The starting design is a nanobody set against a helix-turn-helix transcriptional regulator from Bacilli.

Target sequence: MSKAFNRLKGLRAEREMTQADMAQLLGMTTATYRRKENGQRSFTLQDVAKAQQVLGIDPQYYFFYKFSNRTVTSDEQPA

Starting nanobody: QVQLQESGGGLVQAGGSLRLSCAASGNTFGIRAMGWYRQAPGKEREFVAAITSRGRTSYADSVKGRFTISRDNAKNTVYLQMNSLKPEDTAVYYCASINLDYWGQGTQVTVSS

Structure prediction before any mutation:
Amino acid sequence: MSKAFNRLKGLRAEREMTQADMAQLLGMTTATYRRKENGQRSFTLQDVAKAQQVLGIDPQYYFFYKFSNRTVTSDEQPA
Amino acid sequence: QVQLQESGGGLVQAGGSLRLSCAASGNTFGIRAMGWYRQAPGKEREFVAAITSRGRTSYADSVKGRFTISRDNAKNTVYLQMNSLKPEDTAVYYCASINLDYWGQGTQVTVSS
């Protein structure tokens, strides 16, 4: 079980963004973002809302998938 | 302590272009990511575009390919080039410092059919 938000790491690679770029867009320090992305500190609901707003990403795919107690949300990932 | 001043709004026909500017003044220490938001009558404010201090950009899906955000760090100014404007782009456009949550007063953009 990975503590890291690996889908966010993939997003950063795809968009050629550093952790500093992500931190700036989400309104936090680079150190705080790094800890949250690595699962060492929790993202808040405000962080998730900001990410959806500024990055245009699906919160279920990038954040909430880690908390699914059933496969229903996982079944929304066909490929 | 920081003032953000938008300019460049106006009336334009569909298919036309406008360039918005946002000048930051005062104590601009700590400003990093800058962005544009818009609010149409009766709607919630929505994200349009953002740019980080090293120049990485993010756009709302509705404006990708039509709008371009850029910055001139020497002038503490951020620009929004808006091409292929549609009536749905009609809104008050707000400049913001995303990392510090500072906002301008807005500039009206009206796109007629």
């Amino acid at each position: 079980m990975s503590k890291a938000f690996n889908r966010l790491k993939g997003l950063r690679a795809e968009r050629e963004m550093t952790q500093a770029d992500m931190a700036q867009l989400l309104g936090m320090t680079t150190a705080t973002y790094r800890r949250k992305e690595n699962g060492q500190r929790s993202f808040t609901l405000q962080d998730v809302a900001k990410a959806q707003q500024v990055l245009g990403i699906d919160p279920q795919y990038y954040f909430f998938y880690k908390f699914s107690n059933r496969t229903v949300t996982s079944d929304e990932q066909p490929a | 302590q920081v003032q953000l001043q938008e300019s460049g709004g106006g009336l334009v026909q569909a298919g036309g272009s406008l360039r918005l500017s946002c000048a930051a003044s005062g104590n601009t220490f700590g400003i990093r990511a800058m962005g544009w938001y818009r609010q149409a009558p009766g709607k919630e404010r929505e994200f349009v575009a953002a740019i980080t201090s090293r120049g990485r950009t993010s756009y709302a899906d509705s404006v990708k390919g039509r709008f371009t955000i850029s910055r001139d760090n020497a002038k503490n100014t951020v620009y929004l080039q808006m091409n292929s404007l549609k009536p749905e782009d009609t809104a008050v456009y707000y400049c913001a410092s995303i990392n510090l949550d500072y906002w301008g007063q807005g500039t009206q953009v009206t796109v007629s059919s």

Numbering runs sequentially along each chain, without an antibody scheme. The nanobody's CDR2 lies against target E16, M17, D21, Q24, L25 and V54, while CDR1 meets target Q24 and CDR3 meets target L25. Framework residues Y37 and F47 rest on target Q53, with F47 also reaching V54. All structures and effects here are computed, and none is measured by experiment.

## Along CDR2

Binder A50 grazes target L25 and V54, T52 contacts L25 and hydrogen-bonds to D21, and R54 bonds to D21 and the E16 backbone. What does A50V/T52H/R54F do?

Predicted affinity falls sharply, and the variant cannot be placed reliably. Lost polar bonds or added bulk could be responsible, but no substitution can be singled out.

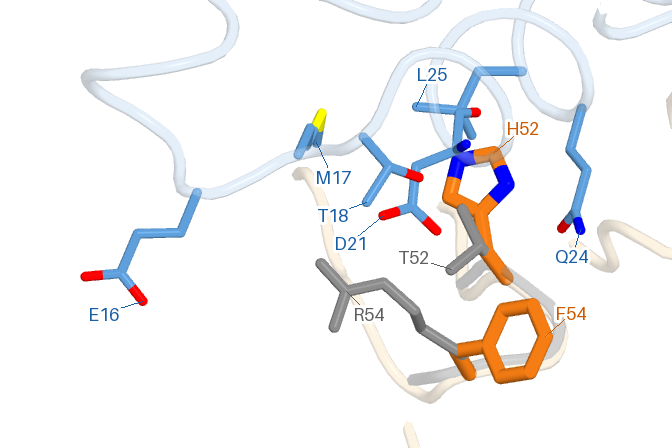
T52H/R54F overlaid on the earlier pose near target E16, D21 and L25, with old side chains gray, new ones orange and target residues blue. Dashes in these pictures mark polar contacts in a single prediction; the text goes by what most predictions agree on, which may be fewer bonds.

## Glycine at 53

Binder S53 hydrogen-bonds to target Q24 through both backbone and side chain. Is the backbone enough, as in S53G?

The substitution is predicted to be strongly deleterious. No dependable pose emerges, perhaps because glycine removes the hydroxyl and loosens the loop.

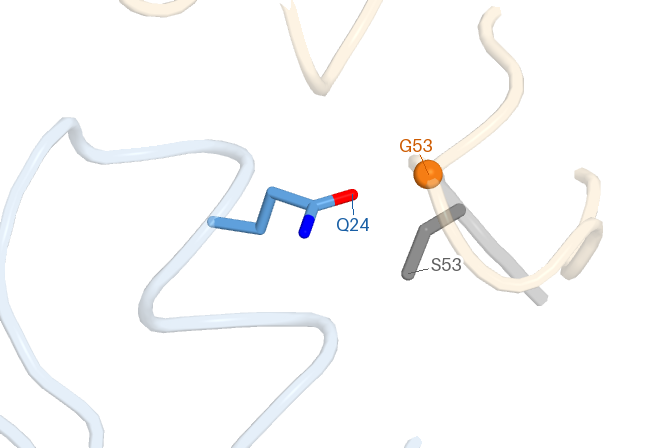
S53G beside target Q24.

## Asparagine at 33

Binder A33 sits against target Q24. How does a polar amide fare there, in A33N?

It is predicted to destabilize the complex. The binding arrangement becomes uncertain, and asparagine may simply need more room than alanine.

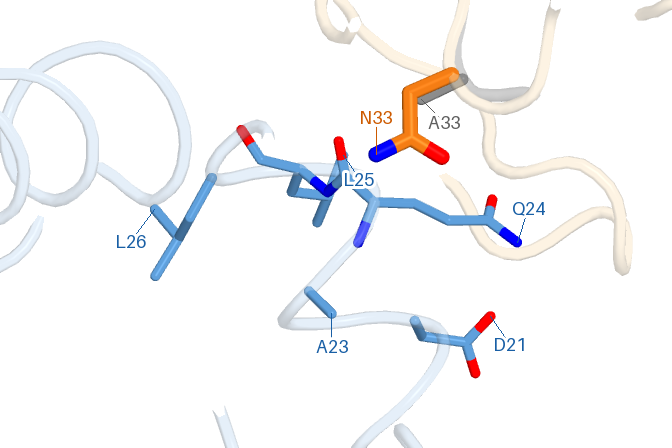
A33N overlaid on the earlier pose near target Q24 and L25.

## Lysine at 56

Binder R56 lies along target E16, M17 and D21, forming a salt bridge with E16 and a hydrogen bond to its backbone. What follows from R56K?

Predicted affinity rises, and this becomes the working design. Lysine keeps the backbone bond and the M17 and D21 contacts but loses the salt bridge, while binder T52 gains contact with target Q24. The slimmer cation may let the loop settle better.

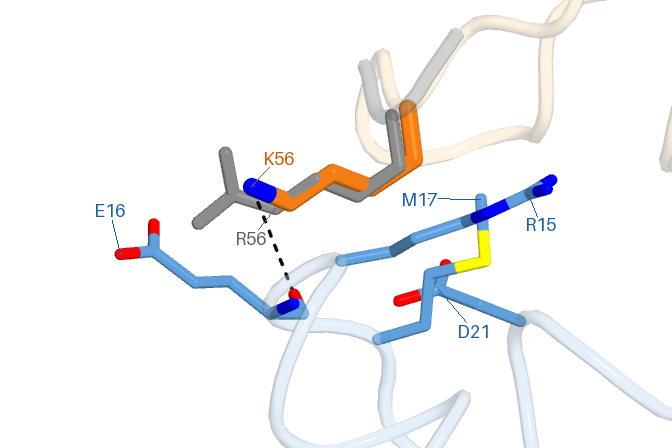
R56K with target R15, E16, M17 and D21.

## Glutamate at 54

In the working design, binder R54 forms a salt bridge with target D21. What happens when R54E reverses the charge?

The complex is predicted to be greatly destabilized. Glutamate only skims D21, and binder I98 loses contact with target L25. Repulsion between the carboxylates is the likely cause.

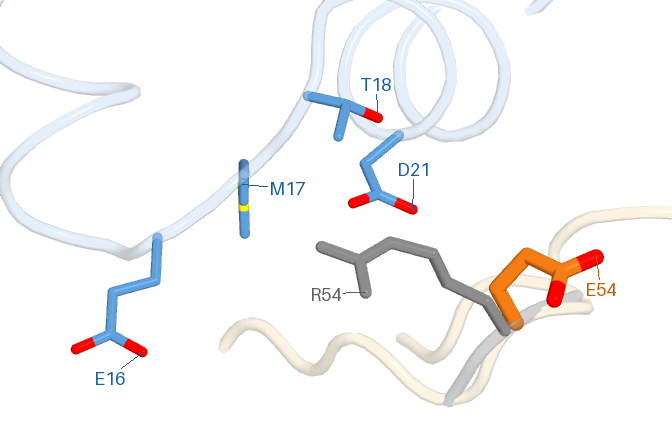
R54E with target E16, M17, T18 and D21.

## Tyrosine at 98

Binder I98 rests on target L25, and its backbone hydrogen-bonds to target K50. How does an aromatic ring do, in I98Y?

This trial is predicted to be highly deleterious and yields no trustworthy pose. The ring may be too large for the space beside L25.

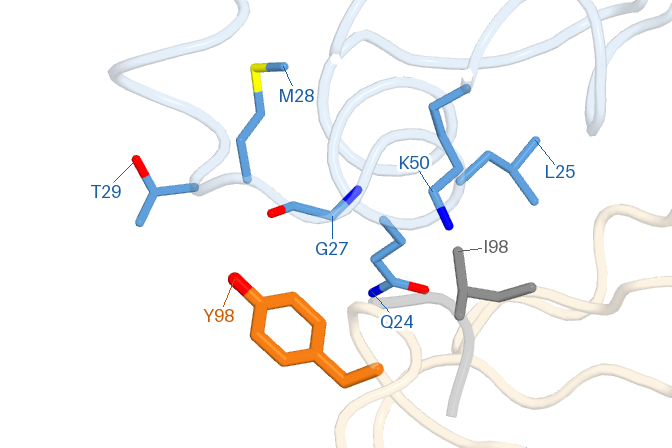
I98Y overlaid on the earlier pose near target L25 and K50.

## Positions 54, 56 and 58

Binder R54 pairs with target D21, K56 contacts M17, D21 and the E16 backbone, and S58 hydrogen-bonds to the target's V54 backbone. What comes of R54Y/K56D/S58V?

Predicted affinity drops steeply, leaving the placement unresolved. An acid near acidic target residues and a missing hydroxyl are both plausible causes, though this trial cannot separate them.

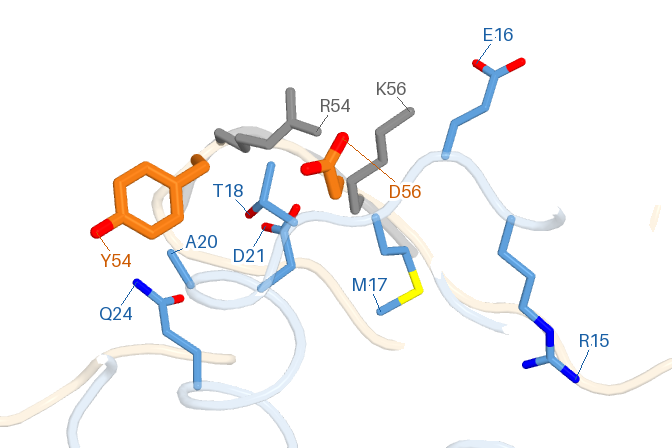
R54Y/K56D near target E16, M17 and D21.

## Aspartate at 58

Can S58D stand in for the serine that bonds to the backbone of target V54?

It is predicted to destabilize the complex severely, and no convincing pose is found. If serine donates its hydrogen to a backbone carbonyl, a charged aspartate could not do the same.

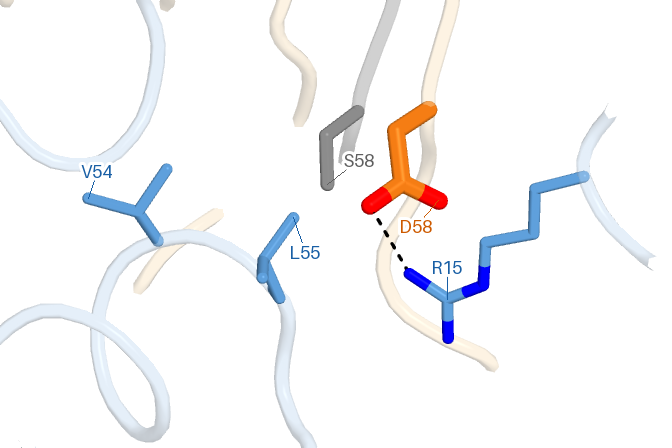
S58D with target R15, V54 and L55.

## Phenylalanine at 53

What does S53F make of the serine's hydrogen bonds to target Q24?

A large fall in affinity is predicted. The backbone bond survives but the side-chain bond goes. Taken with S53G, this suggests that the hydroxyl itself matters.

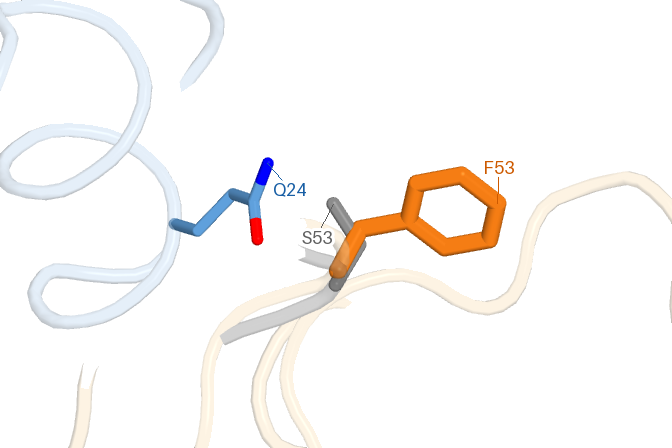
S53F beside target Q24.

## Across CDR2 and CDR3

Binder K56 contacts target E16, M17 and D21, while T57 only brushes M17 and L100 brushes target K50. Where does K56R/T57D/L100W lead?

The combination is predicted to be deleterious. Arginine regains the E16 salt bridge, aspartate stays marginal, and tryptophan merely skims target K50 and Q53. The result agrees with the earlier preference for lysine, although the other substitutions may contribute.

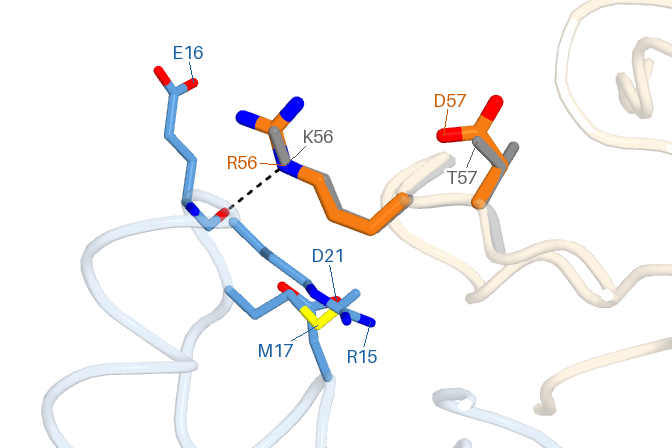
K56R/T57D near target E16, M17 and D21.

## Leucine at 33

With binder A33 lying against target Q24, what does the larger, nonpolar side chain of A33L bring?

Predicted affinity falls markedly, and the pose is unreliable. Since polar and nonpolar replacements both fare poorly, size is probably the limit.

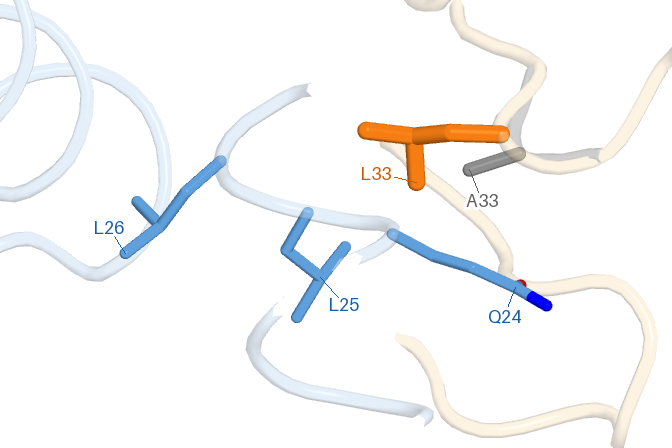
A33L overlaid on the earlier pose near target Q24, L25 and L26.

## Positions 56, 58 and 98

Binder K56 and S58 bond to the backbones of target E16 and V54, respectively, and I98 contacts target L25 and K50. How does K56R/S58L/I98G compare?

It is predicted to be strongly destabilizing, with no clear placement. Losing the hydroxyl at 58 or the hydrophobic side chain at 98 could explain this, but neither is isolated.

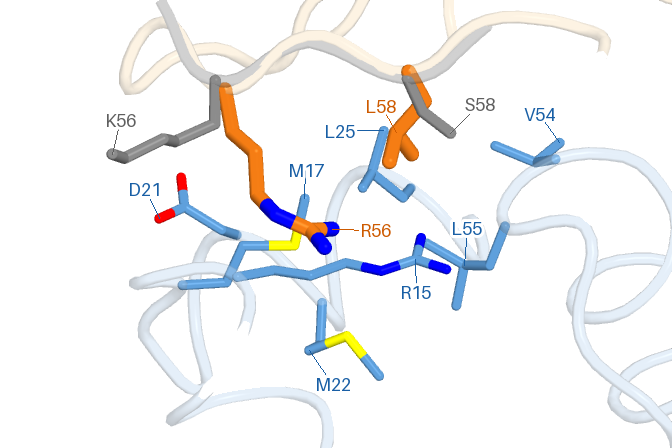
K56R/S58L overlaid on the earlier pose near target M17, D21 and V54.

## A substitution in each CDR

Binder A33 and S53 meet target Q24, and I98 meets L25 and K50. What is the effect of A33G/S53R/I98E?

Predicted affinity plunges, and the model settles on no firm pose. Together these substitutions may undermine the grip on Q24 and L25, partly by putting a charge beside the leucine.

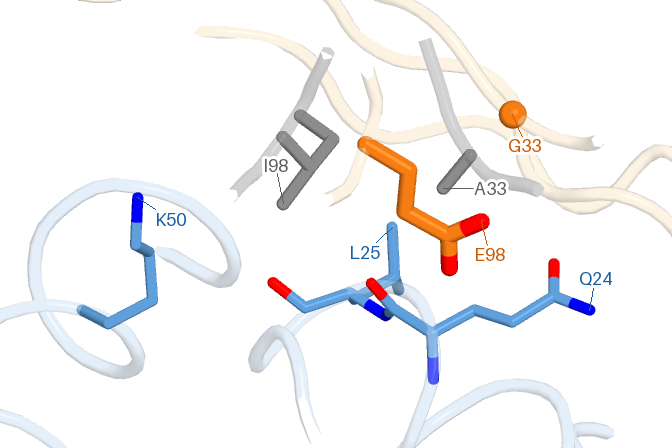
A33G/I98E overlaid on the earlier pose near target Q24, L25 and K50.

## Methionine at 57

Binder T57 makes only glancing contact with target M17. Does T57M matter?

It is predicted to be very deleterious. Methionine touches M17 just as lightly, so the contacts do not explain the result.

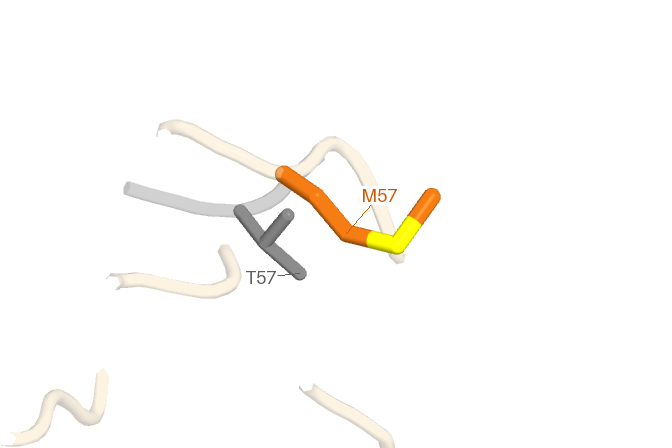
T57M, with no target residue close enough to draw.

## Arginine at 31

Binder I31 has no consistent contact with the target. Does I31R matter?

The substitution is predicted to be beneficial and joins R56K in the working design. Arginine only grazes target Q24, too little to account for the gain.

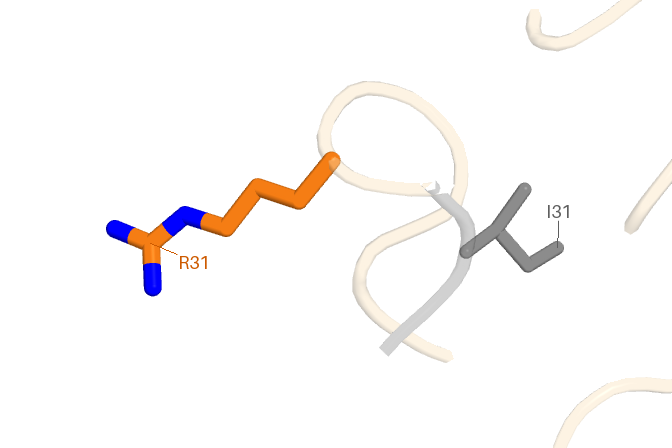
I31R, with the old binder overlaid on the new pose and no target residue close enough to draw.

## Positions 32, 54 and 99

Binder R32 now skims target Q24, R54 forms its salt bridge with D21, and N99 brushes G27. What does R32N/R54S/N99T do?

It is predicted to stabilize the complex greatly, and all three substitutions are kept. N32 remains marginal, S54 hydrogen-bonds to target D21, and T99 nestles against Q24 and bonds to its backbone. The binder's R31 backbone also bonds to Q24, and Y37 regains its contact and hydrogen bond with target Q53.

The richer network around Q24 may explain the gain, though no substitution earns the credit alone. The D21 salt bridge appears dispensable here, which fits repulsion as the trouble with R54E.

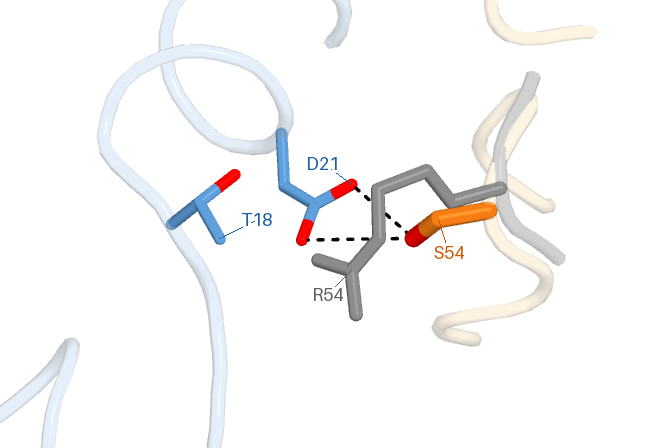
R54S with target T18 and D21.

## What the target wants

The best design carries I31R/R32N/R54S/R56K/N99T. Its interface is modelled confidently, and its predicted affinity is far above that of the start.

Final nanobody: QVQLQESGGGLVQAGGSLRLSCAASGNTFGRNAMGWYRQAPGKEREFVAAITSSGKTSYADSVKGRFTISRDNAKNTVYLQMNSLKPEDTAVYYCASITLDYWGQGTQVTVSS

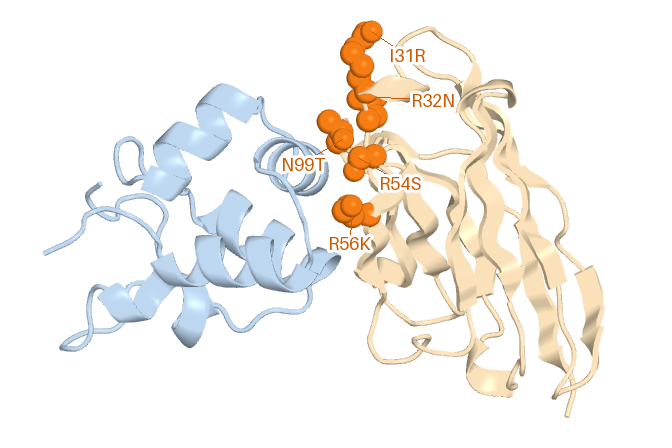
The final complex, with the target pale blue, the binder pale orange and side chains that differ from the start as orange spheres.

The predictions favor a close, hydrogen-bonded fit around target D21, Q24 and L25. Small hydroxyl side chains do much of the work: binder T52 and S54 meet D21, S53 and T99 meet Q24, and S58 meets the target's V54 backbone. Of these, S53 and S58 have the support of single-substitution trials.

Position 33 favors little alanine, and 98 favors isoleucine against target L25. Lysine is preferred to arginine at 56, beside target E16, M17 and D21. Arginine at 31 and threonine at 57 are favored for reasons that remain unclear. Framework Y37 and F47 supply aromatic contact around target Q53 and V54, though neither is varied.

The predictions argue against acids at 54 and 58, extra bulk at 33 and 98, and removal of the hydroxyl at 53.